Mutating an antibody Fv against DNA methyltransferase

Target, DNA methyltransferase (possibly a single domain): MTPFTQDVVALIRAIPAGRVATYGQIARLAGNPRAARQVVRILHSMSQAERLPWHRVVNAKGEISQGIEQQLALEAKGIVFQSDGKLVLPDYQM

Starting Fv, numbered sequentially along each chain: VH: QVQLVQSGAEVKKPGASVKVSCKASGYTSDIHQIHWVRQAPGQGLEWMGYIIMAPGIIKYNEKFKGKATMTSDTSASTAYMELSSLRSDDTAVYYCARFNIDRLGLDYWGQGTTVTVSS VL: DIVMTQSPSTLSASVGDRVTITCKASQSVYKYLAWYQQKPGKAPKLLISDATTLQSGVPSRFSGSGSGTEFTLTISSLQPDDFATYFCQQFGTVTSTFGQGTKLEIK

Predicted complex (target, then binder):
């Protein structure tokens, strides 16, 4: 793994239960603020192998990409979704 | 209110080491990225690197690899920087500062720790 | 590393003047540039982040502009409290760097 990928994996693994991070937030923390798409790719390619809490990563609008599976995983940890299907990022963002 | 409080001034002889602490308080987020910045007397600011407390991600300016060692104690909300094999040109004020990940800037700074290295 | 070059190194001005300070990057840093003010014996203070975003509590006479490789800090009407040294810092890559500083002195 590249150093950037190692950092992204470590940051995703560190997201506490009941919290979320955005793709952009992870990219900025990993030192490459333009790399949000690379964070998406790392999530898709490495979540199974690295046993990442992939469900805890959402977009900048508080939207999920993996449908009901992701929503149920987040709700099990106390996250509340609004009627439009979004979570309120300030309430849950790490 | 976010506040960073650093350990006090140090006077050292060449060859010694020094460990500077930076205690953070007043944080509302779960993640803390602390940058270290040095300023030699009458000089500008020089970026040394950062540590992300939990999960302990560290990045060094290449110039300071082997000179500086960054660590943290997450339970105490404290970052540390140790300088080894001190030389007279390591004399400087050393700052810690909080990184704002939303707007990319160092928005809160410690008061600075003066390290003086003299024979 | 990305080299940040500030100009001028020293600037003399009078209260009420419009002042500009320039920071040039050796490579594009997009919008990821911050401006700081530092007074003697004090830690730096963040004025502007993301090239143009004014930090809370910073007077509106301060403004930032630019993107890519060239950035400007402007003080529209200089006040006595503004005599200080100003630094830029880039966050476009993992290895952040500061400009060398601009000392703003009373004329």
């Amino acid at each position: 793994m590249t150093p950037f990928t190692q950092d992204v994996v470590a940051l995703i693994r560190a997201i506490p239960a009941g919290r979320v991070a955005t793709y952009g937030q992870i990219a900025r923390l990993a030192g490459n603020p333009r790399a949000a798409r690379q964070v998406v790719r790392i999530l898709h390619s490495m979540s199974q192998a690295e046993r990442l809490p992939w469900h805890r990563v959402v977009n900048a609008k508080g939207e999920i990409s993996q449908g009901i599976e992701q929503q149920l995983a987040l709700e099990a940890k106390g996250i509340v979704f609004q009627s439009d299907g979004k979570l309120v990022l300030p309430d849950y963002q790490m | 209110q976010v506040q960073l409080v650093q350990s006090g001034a140090e006077v050292k002889k060449p060859g010694a080491s020094v460990k500077v602490s930076c205690k953070a308080s007043g944080y509302t987020s779960d993640i803390h990225q602390i940058h270290w910045v040095r300023q030699a007397p009458g000089q500008g600011l020089e970026w040394m690197g950062y540590i992300i407390m939990a999960p302990g991600i560290i990045k060094y300016n290449e110039k300071f690899k082997g000179k500086a060692t960054m660590t943290s104690d997450t339970s105490a909300s404290t970052a540390y920087m140790e300088l080894s094999s001190l030389r007279s040109d390591d004399t400087a004020v050393y700052y810690c500062a909080r990184f704002n990940i939303d707007r990319l800037g160092l928005d809160y700074w410690g008061q600075g720790t003066t390290v003086t290295v003299s024979s | 590393d990305i080299v940040m070059t500030q100009s001028p190194s020293t600037l003399s001005a009078s209260v009420g003047d419009r002042v500009t300070i320039t920071c040039k990057a050796s490579q594009s840093v997009y919008k990821y540039l911050a401006w700081y003010q530092q007074k003697p014996g004090k830690a730096p203070k963040l004025l502007i982040s993301d090239a143009t975003t004014l930090q809370s509590g910073v007077p509106s006479r301060f403004s930032g502009s630019g993107s890519g490789t060239e950035f400007t800090l402007t003080i529209s009407s200089l006040q006595p409290d503004d005599f200080a040294t100003y630094f830029c810092q880039q966050f476009g890559t993992v290895t952040s760097t500061f400009g060398q500083g601009t000392k703003l002195e009373i004329k």

All structures and binding effects here are computed and would need confirming by experiment.

1. Good or bad for binding: VH I52L with VL Y30E? Prediction: Very bad, so the starting Fv remains the template, meaning the best design so far. In the template, VH Ile52 rests against target Leu29, while VL Tyr30 packs against target Arg34 and hydrogen-bonds to it. Glutamate could in principle pair with arginine, but it lacks tyrosine's broad ring. The variant has no reliable bound model, and either mutation could be responsible.

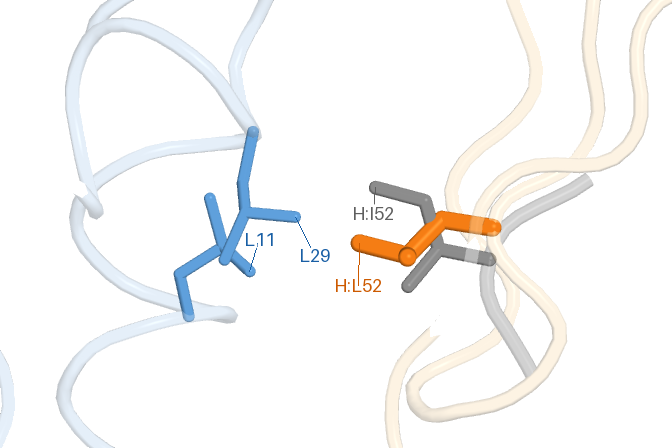
VH I52L beside target Leu11 and Leu29, with the old side chain gray, the new one orange and target residues blue. Only one of the repeated predictions is pictured each time, with dashes for its possible hydrogen bonds; the discussion ignores those that don't recur across predictions.

2. Does VH I57N with VH K59N leave affinity intact? Prediction: No, affinity drops sharply. VH Ile57 lies against target Asp7 and Leu11, and VH Lys59 forms a salt bridge with that same aspartate. The new contacts are uncertain, but two asparagines remove both a hydrophobic surface and a positive charge, probably loosening the hold on this target helix.

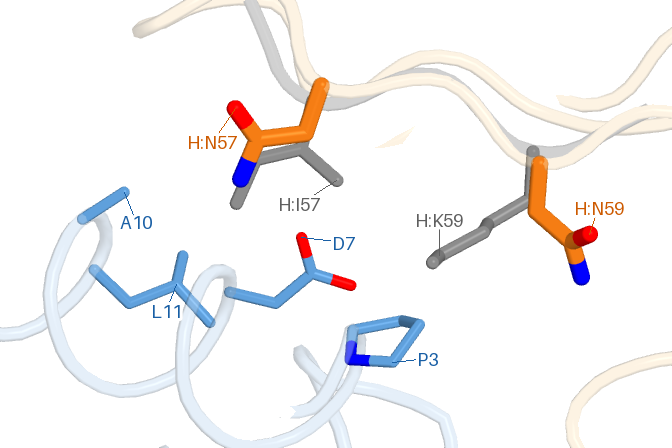
VH I57N and K59N overlaid on the template's pose, with target Pro3, Asp7, Ala10 and Leu11.

3. What does VH I57V with VL T93L do to affinity? Prediction: Lowers it greatly. Valine is one carbon smaller than isoleucine and may fall short of target Asp7 and Leu11. VL Thr93 only grazes target Gly31, though a leucine there could disturb its own loop. With no dependable structure for the variant, both explanations remain open.

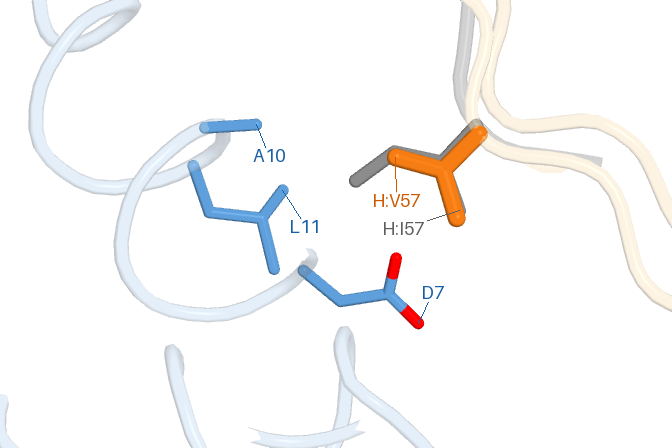
VH I57V overlaid on the template's pose, with target Asp7, Ala10 and Leu11.

4. Assume VH I57L is introduced alone. Is binding expected to drop? Prediction: Yes, it drops. Leucine matches isoleucine in size and hydrophobicity but branches one carbon farther from the backbone. Although its placement is unresolved, the result suggests that the surface formed by target Asp7 and Leu11 is sensitive to side-chain shape.

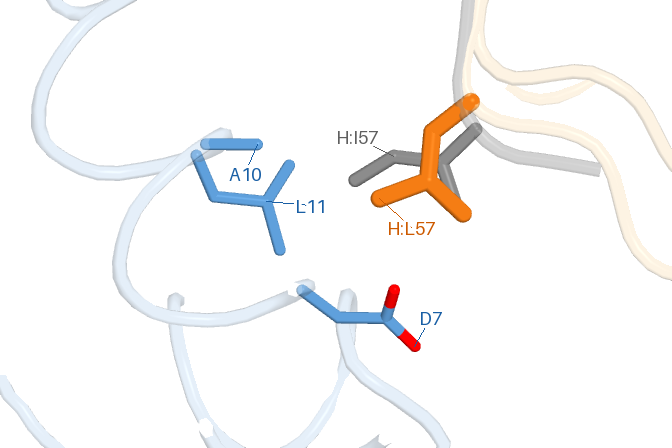
VH I57L beside target Asp7, Ala10 and Leu11.

5. True or false: compared with the template, VL Y32F with VL F91W changes binding very little? Prediction: False; binding deteriorates. VL Tyr32 sits against target Pro33 and Arg34, and VL Phe91 brushes the same proline. Both positions stay aromatic, so the missing hydroxyl or the larger tryptophan ring may be at fault. The variant cannot be placed firmly enough to tell.

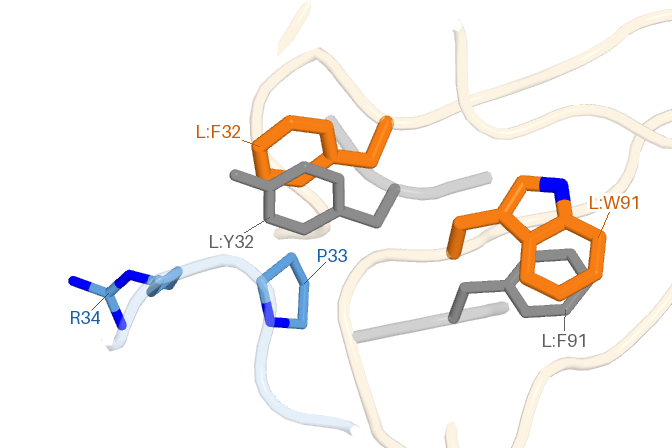
VL Y32F and F91W beside target Pro33 and Arg34.

6. Good or bad for binding: VH I57D with VL V94N? Prediction: Very bad. Aspartate replaces the hydrophobic VH Ile57 with a negative charge near target Asp7, where repulsion is likely. VL Val94 packs against target Gly31 and shares a backbone hydrogen bond with it. Asparagine could keep that bond if the loop held its shape, but no trustworthy pose emerges.

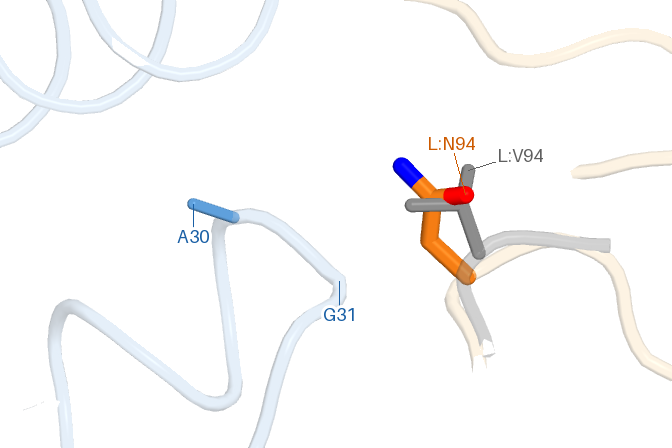
VL V94N overlaid on the template's pose, with target Ala30 and Gly31.

7. Does VH I57R with VL Y30D leave affinity intact? Prediction: No, it falls steeply. On paper, the new charges complement target Asp7 and Arg34 respectively. However, they replace two side chains that pack against those residues, and the modelled complex becomes uncertain. Exposed charge pairs may be a poor substitute for a close fit.

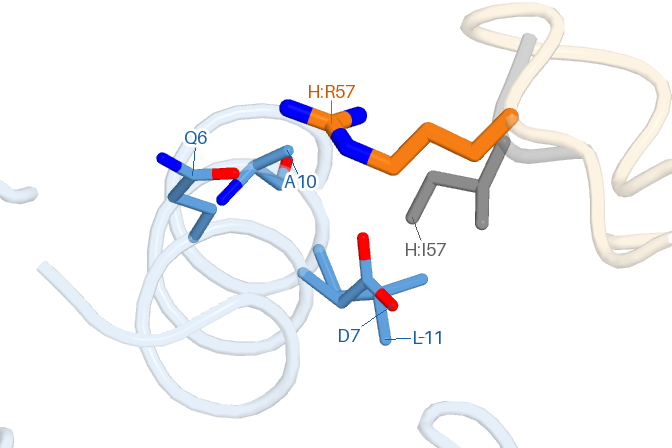
VH I57R overlaid on the template's pose, with target Gln6, Asp7, Ala10 and Leu11.

8. What does VL Y30Q with VL Y32F do to affinity? Prediction: Lowers it. Together, these CDR-L1 tyrosines cover target Pro33 and Arg34. Glutamine can hydrogen-bond but has no ring, while phenylalanine keeps the ring without the hydroxyl. Their contacts are unresolved. Variant 5 also contains VL Y32F, which casts suspicion on that mutation without isolating it.

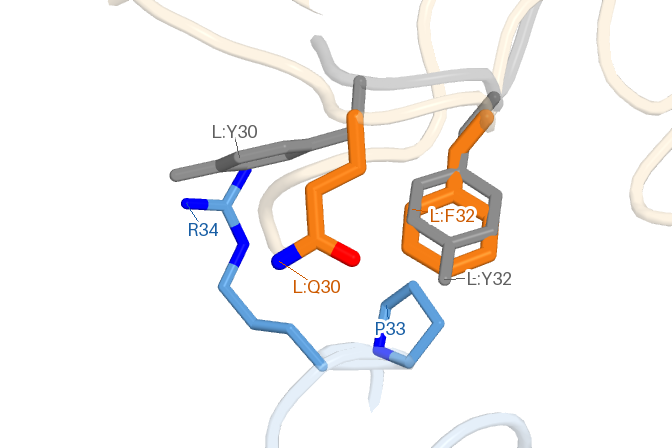
VL Y30Q and Y32F beside target Pro33 and Arg34.

9. Assume VH D30E and VH Y50E are introduced. Is binding expected to drop? Prediction: No, it stays about level. VH Glu30 preserves aspartate's salt bridge to target Arg19 but gives up the packing against target Met94. VH Tyr50 only skims target Leu29, Ala30 and Gly31, and its replacement makes no lasting contact. The lost contacts appear to matter little, and the template is unchanged.

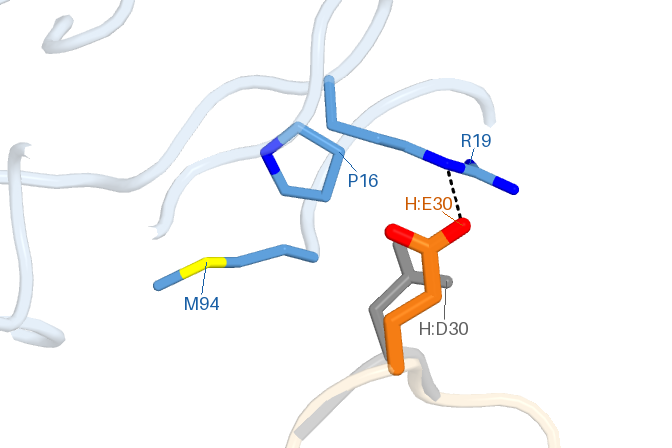
VH D30E beside target Pro16, Arg19 and Met94.

10. True or false: VH D30K with VL T93R changes binding very little? Prediction: True. Reversing the charge at VH position 30 removes the salt bridge to target Arg19 and leaves only a faint contact with target Met94. VL Arg93 grazes target Gly31, as threonine does. Either the bridge is dispensable or something offsets its loss, perhaps a new hydrogen bond from VH Gln33 to the backbone of target Leu29. Neither mutation is kept.

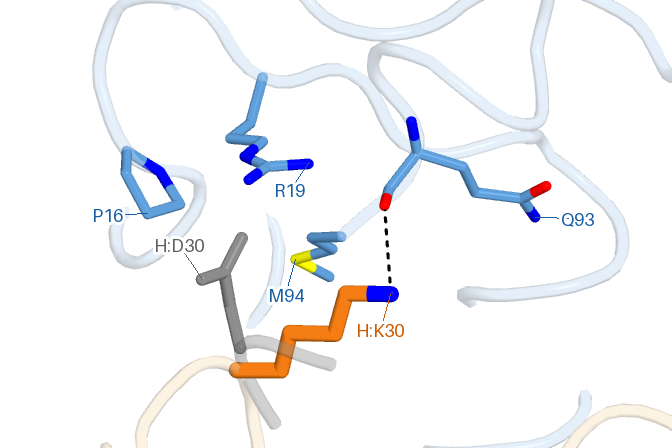
VH D30K beside target Pro16, Arg19, Gln93 and Met94.

11. Good or bad for binding: VH I31L with VH Q33V? Prediction: Neither good nor bad. Like the residues they replace, VH Leu31 packs against target Leu29 and VH Val33 touches it lightly. VH Asp30 loses its packing against target Met94, but the otherwise similar contacts fit the level result. The template stays.

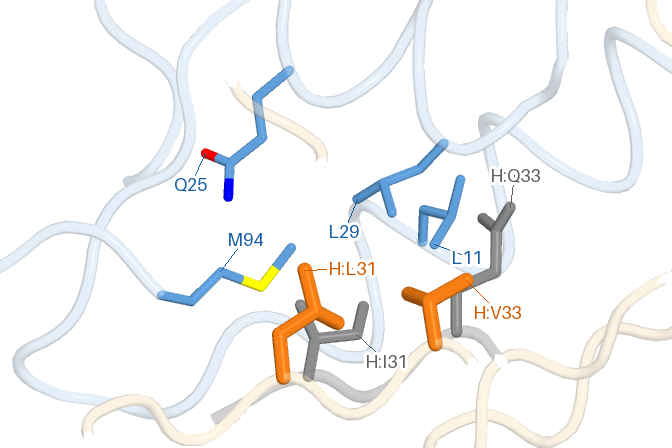
VH I31L and Q33V beside target Leu11, Gln25, Leu29 and Met94.

12. Does VH Y50R with VL G92Y leave affinity intact? Prediction: No, it drops heavily. VH Tyr50 lies at the edge of target residues Leu29 to Gly31, and VL Gly92 just reaches target Pro33. A partly buried charge or a large ring in place of glycine could disrupt this region, though there is no reliable model to show either.

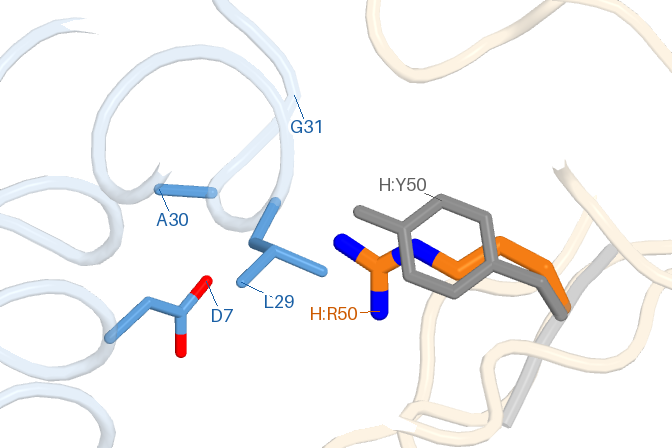
VH Y50R overlaid on the template's pose, with target Asp7, Leu29, Ala30 and Gly31.

13. What does VH I101V do to affinity? Prediction: Raises it greatly, and this variant becomes the template. In CDR-H3, valine keeps isoleucine's packing against target Gln25 and Leu29 and its backbone hydrogen bond to target Arg28, and now packs against that arginine too. Elsewhere, VH Gln33 gains a hydrogen bond to the backbone of target Leu29, and VH Ile57 reaches target Ala10. The smaller side chain may let the Fv settle more closely on the target helices.

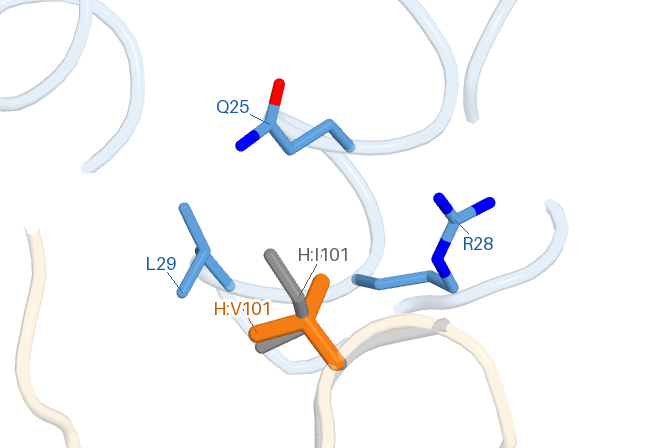
VH I101V beside target Gln25, Arg28 and Leu29.

14. Assume VH D30T and VH I31F are introduced. Is binding expected to drop? Prediction: No, it rises substantially, and both mutations enter the template. Where VH Ile31 contacts target Leu29 and Met94, phenylalanine also reaches target Leu11, Ala14 and Ile15. VH Thr30 gives up the salt bridge to target Arg19 and only brushes target Met94, while VH Ile57 loses target Ala10. Filling a hydrophobic pocket plausibly outweighs these losses, although neither mutation is tested alone.

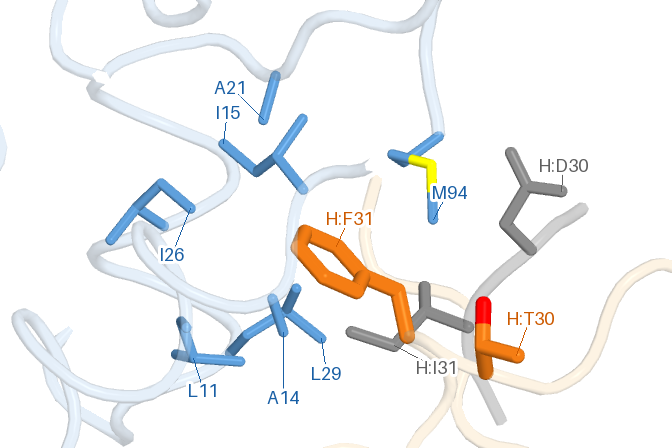
VH D30T and I31F beside target Leu11, Ala14, Ile15, Ala21, Ile26, Leu29 and Met94.

15. True or false: compared with the template, VH G56L with VL G92A changes binding very little? Prediction: False; binding improves, and both are carried forward. VH position 56 has no stable target contact before or after. VL Ala92 lightly touches target Gly31, Asn32 and Pro33, whereas glycine reaches only the proline. Replacing glycines may stiffen the loops, but the contacts alone do not explain the gain.

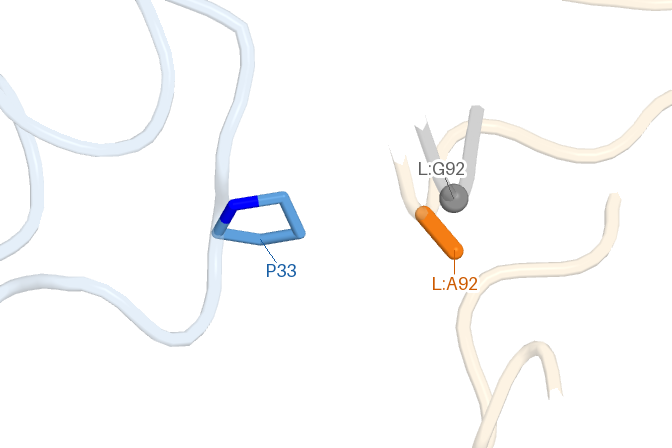
VL G92A beside target Pro33.

16. Good or bad for binding: VH F31I with VL A92L? Prediction: Neither, so the template stays. VH Phe31 in this template contacts target Leu11, Ile15, Ala21, Leu29 and Met94, while isoleucine covers a smaller patch made of target Ala14, Leu29 and Met94. Meanwhile, VL Leu92 trades alanine's light contacts for packing against target Arg34. A gain there may balance a loss in the pocket, or both effects may be small.

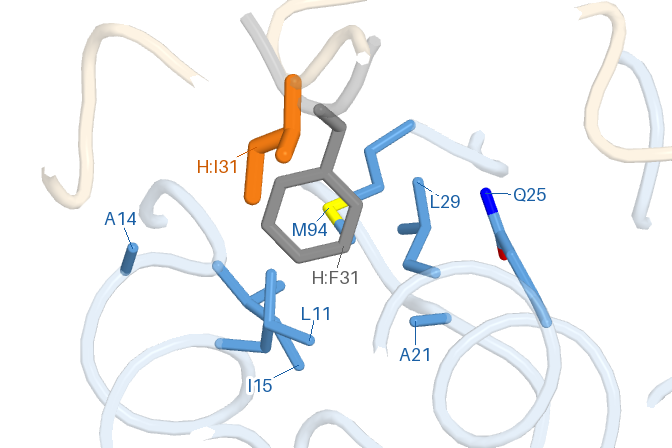
VH F31I beside target Leu11, Ala14, Ile15, Ala21, Gln25, Leu29 and Met94.

17. Does VL A92F alone leave affinity intact? Prediction: Yes, affinity holds about steady. Phenylalanine packs against target Arg34, replacing alanine's glancing contacts with target Gly31, Asn32 and Pro33. There seems to be room for a large side chain, but leaning on a flexible arginine may earn little. The template keeps alanine.

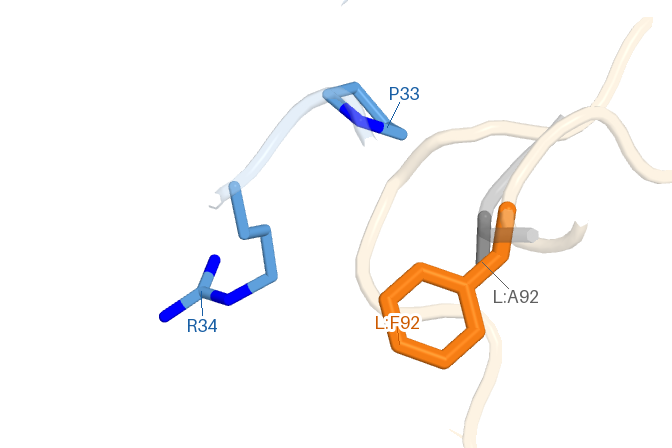
VL A92F beside target Pro33 and Arg34.

18. What does VH F31L with VL V94L do to affinity? Prediction: Lowers it greatly. Of phenylalanine's pocket contacts, VH Leu31 retains only target Met94. VL Leu94 still packs against target Gly31 but loses valine's backbone hydrogen bond. New hydrogen bonds to the target backbone, from VH Gln33 to target Arg28 and from VH Tyr50 to target Leu29 and Gly31, apparently cannot compensate. Leucine at VH position 31 is tolerated in variant 11, so the VL mutation may bear much of the cost.

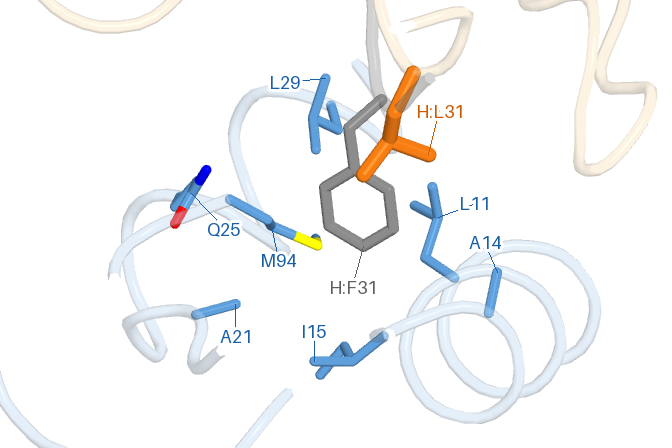
VH F31L beside target Leu11, Ala14, Ile15, Ala21, Gln25, Leu29 and Met94.

The best design overall is variant 15, which is predicted to bind far better than the starting Fv. It carries VH D30T, I31F, G56L and I101V together with VL G92A.

Final sequence: VH: QVQLVQSGAEVKKPGASVKVSCKASGYTSTFHQIHWVRQAPGQGLEWMGYIIMAPLIIKYNEKFKGKATMTSDTSASTAYMELSSLRSDDTAVYYCARFNVDRLGLDYWGQGTTVTVSS VL: DIVMTQSPSTLSASVGDRVTITCKASQSVYKYLAWYQQKPGKAPKLLISDATTLQSGVPSRFSGSGSGTEFTLTISSLQPDDFATYFCQQFATVTSTFGQGTKLEIK

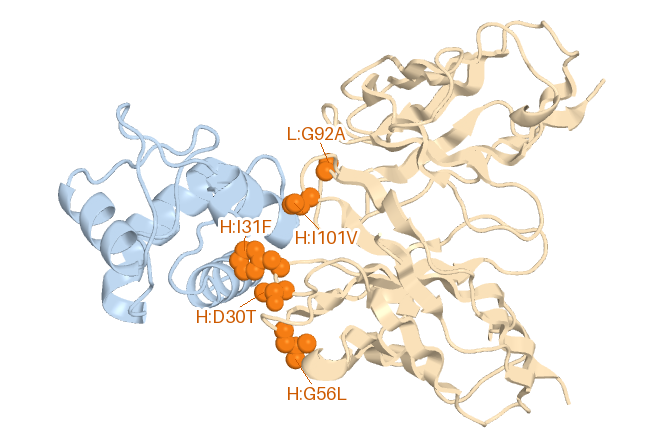
The final complex, with the target pale blue, the Fv pale orange and the side chains that differ from the start as orange spheres.

Against this target, the predictions favor hydrophobic side chains of well-matched shape. The clearest case is valine at VH position 101, against target Gln25, Arg28 and Leu29. Phenylalanine at VH position 31, introduced with VH Thr30, fills the pocket around target Leu11, Ile15, Leu29 and Met94, although isoleucine does about as well when paired with VL Leu92. Along the target helix from Asp7 to Ala14, VH Pro55 and Ile57 supply packing and VH Lys59 a salt bridge. VH Asp102 and Leu104 supply charge and packing at target Arg28, though neither is varied.

On the target loop from Gly31 to Arg34, the predictions favor keeping VL Tyr30 and Tyr32, along with VL Val94 and its backbone hydrogen bond. Alanine at VL position 92, introduced with VH Leu56, is enough, and the salt bridge to target Arg19 appears optional. The predictions argue against replacing VH Ile57, even with leucine. On the weaker evidence of paired mutations, they also argue against exchanging the packing side chains of VL for polar or charged ones, even where an opposite charge lies nearby on the target.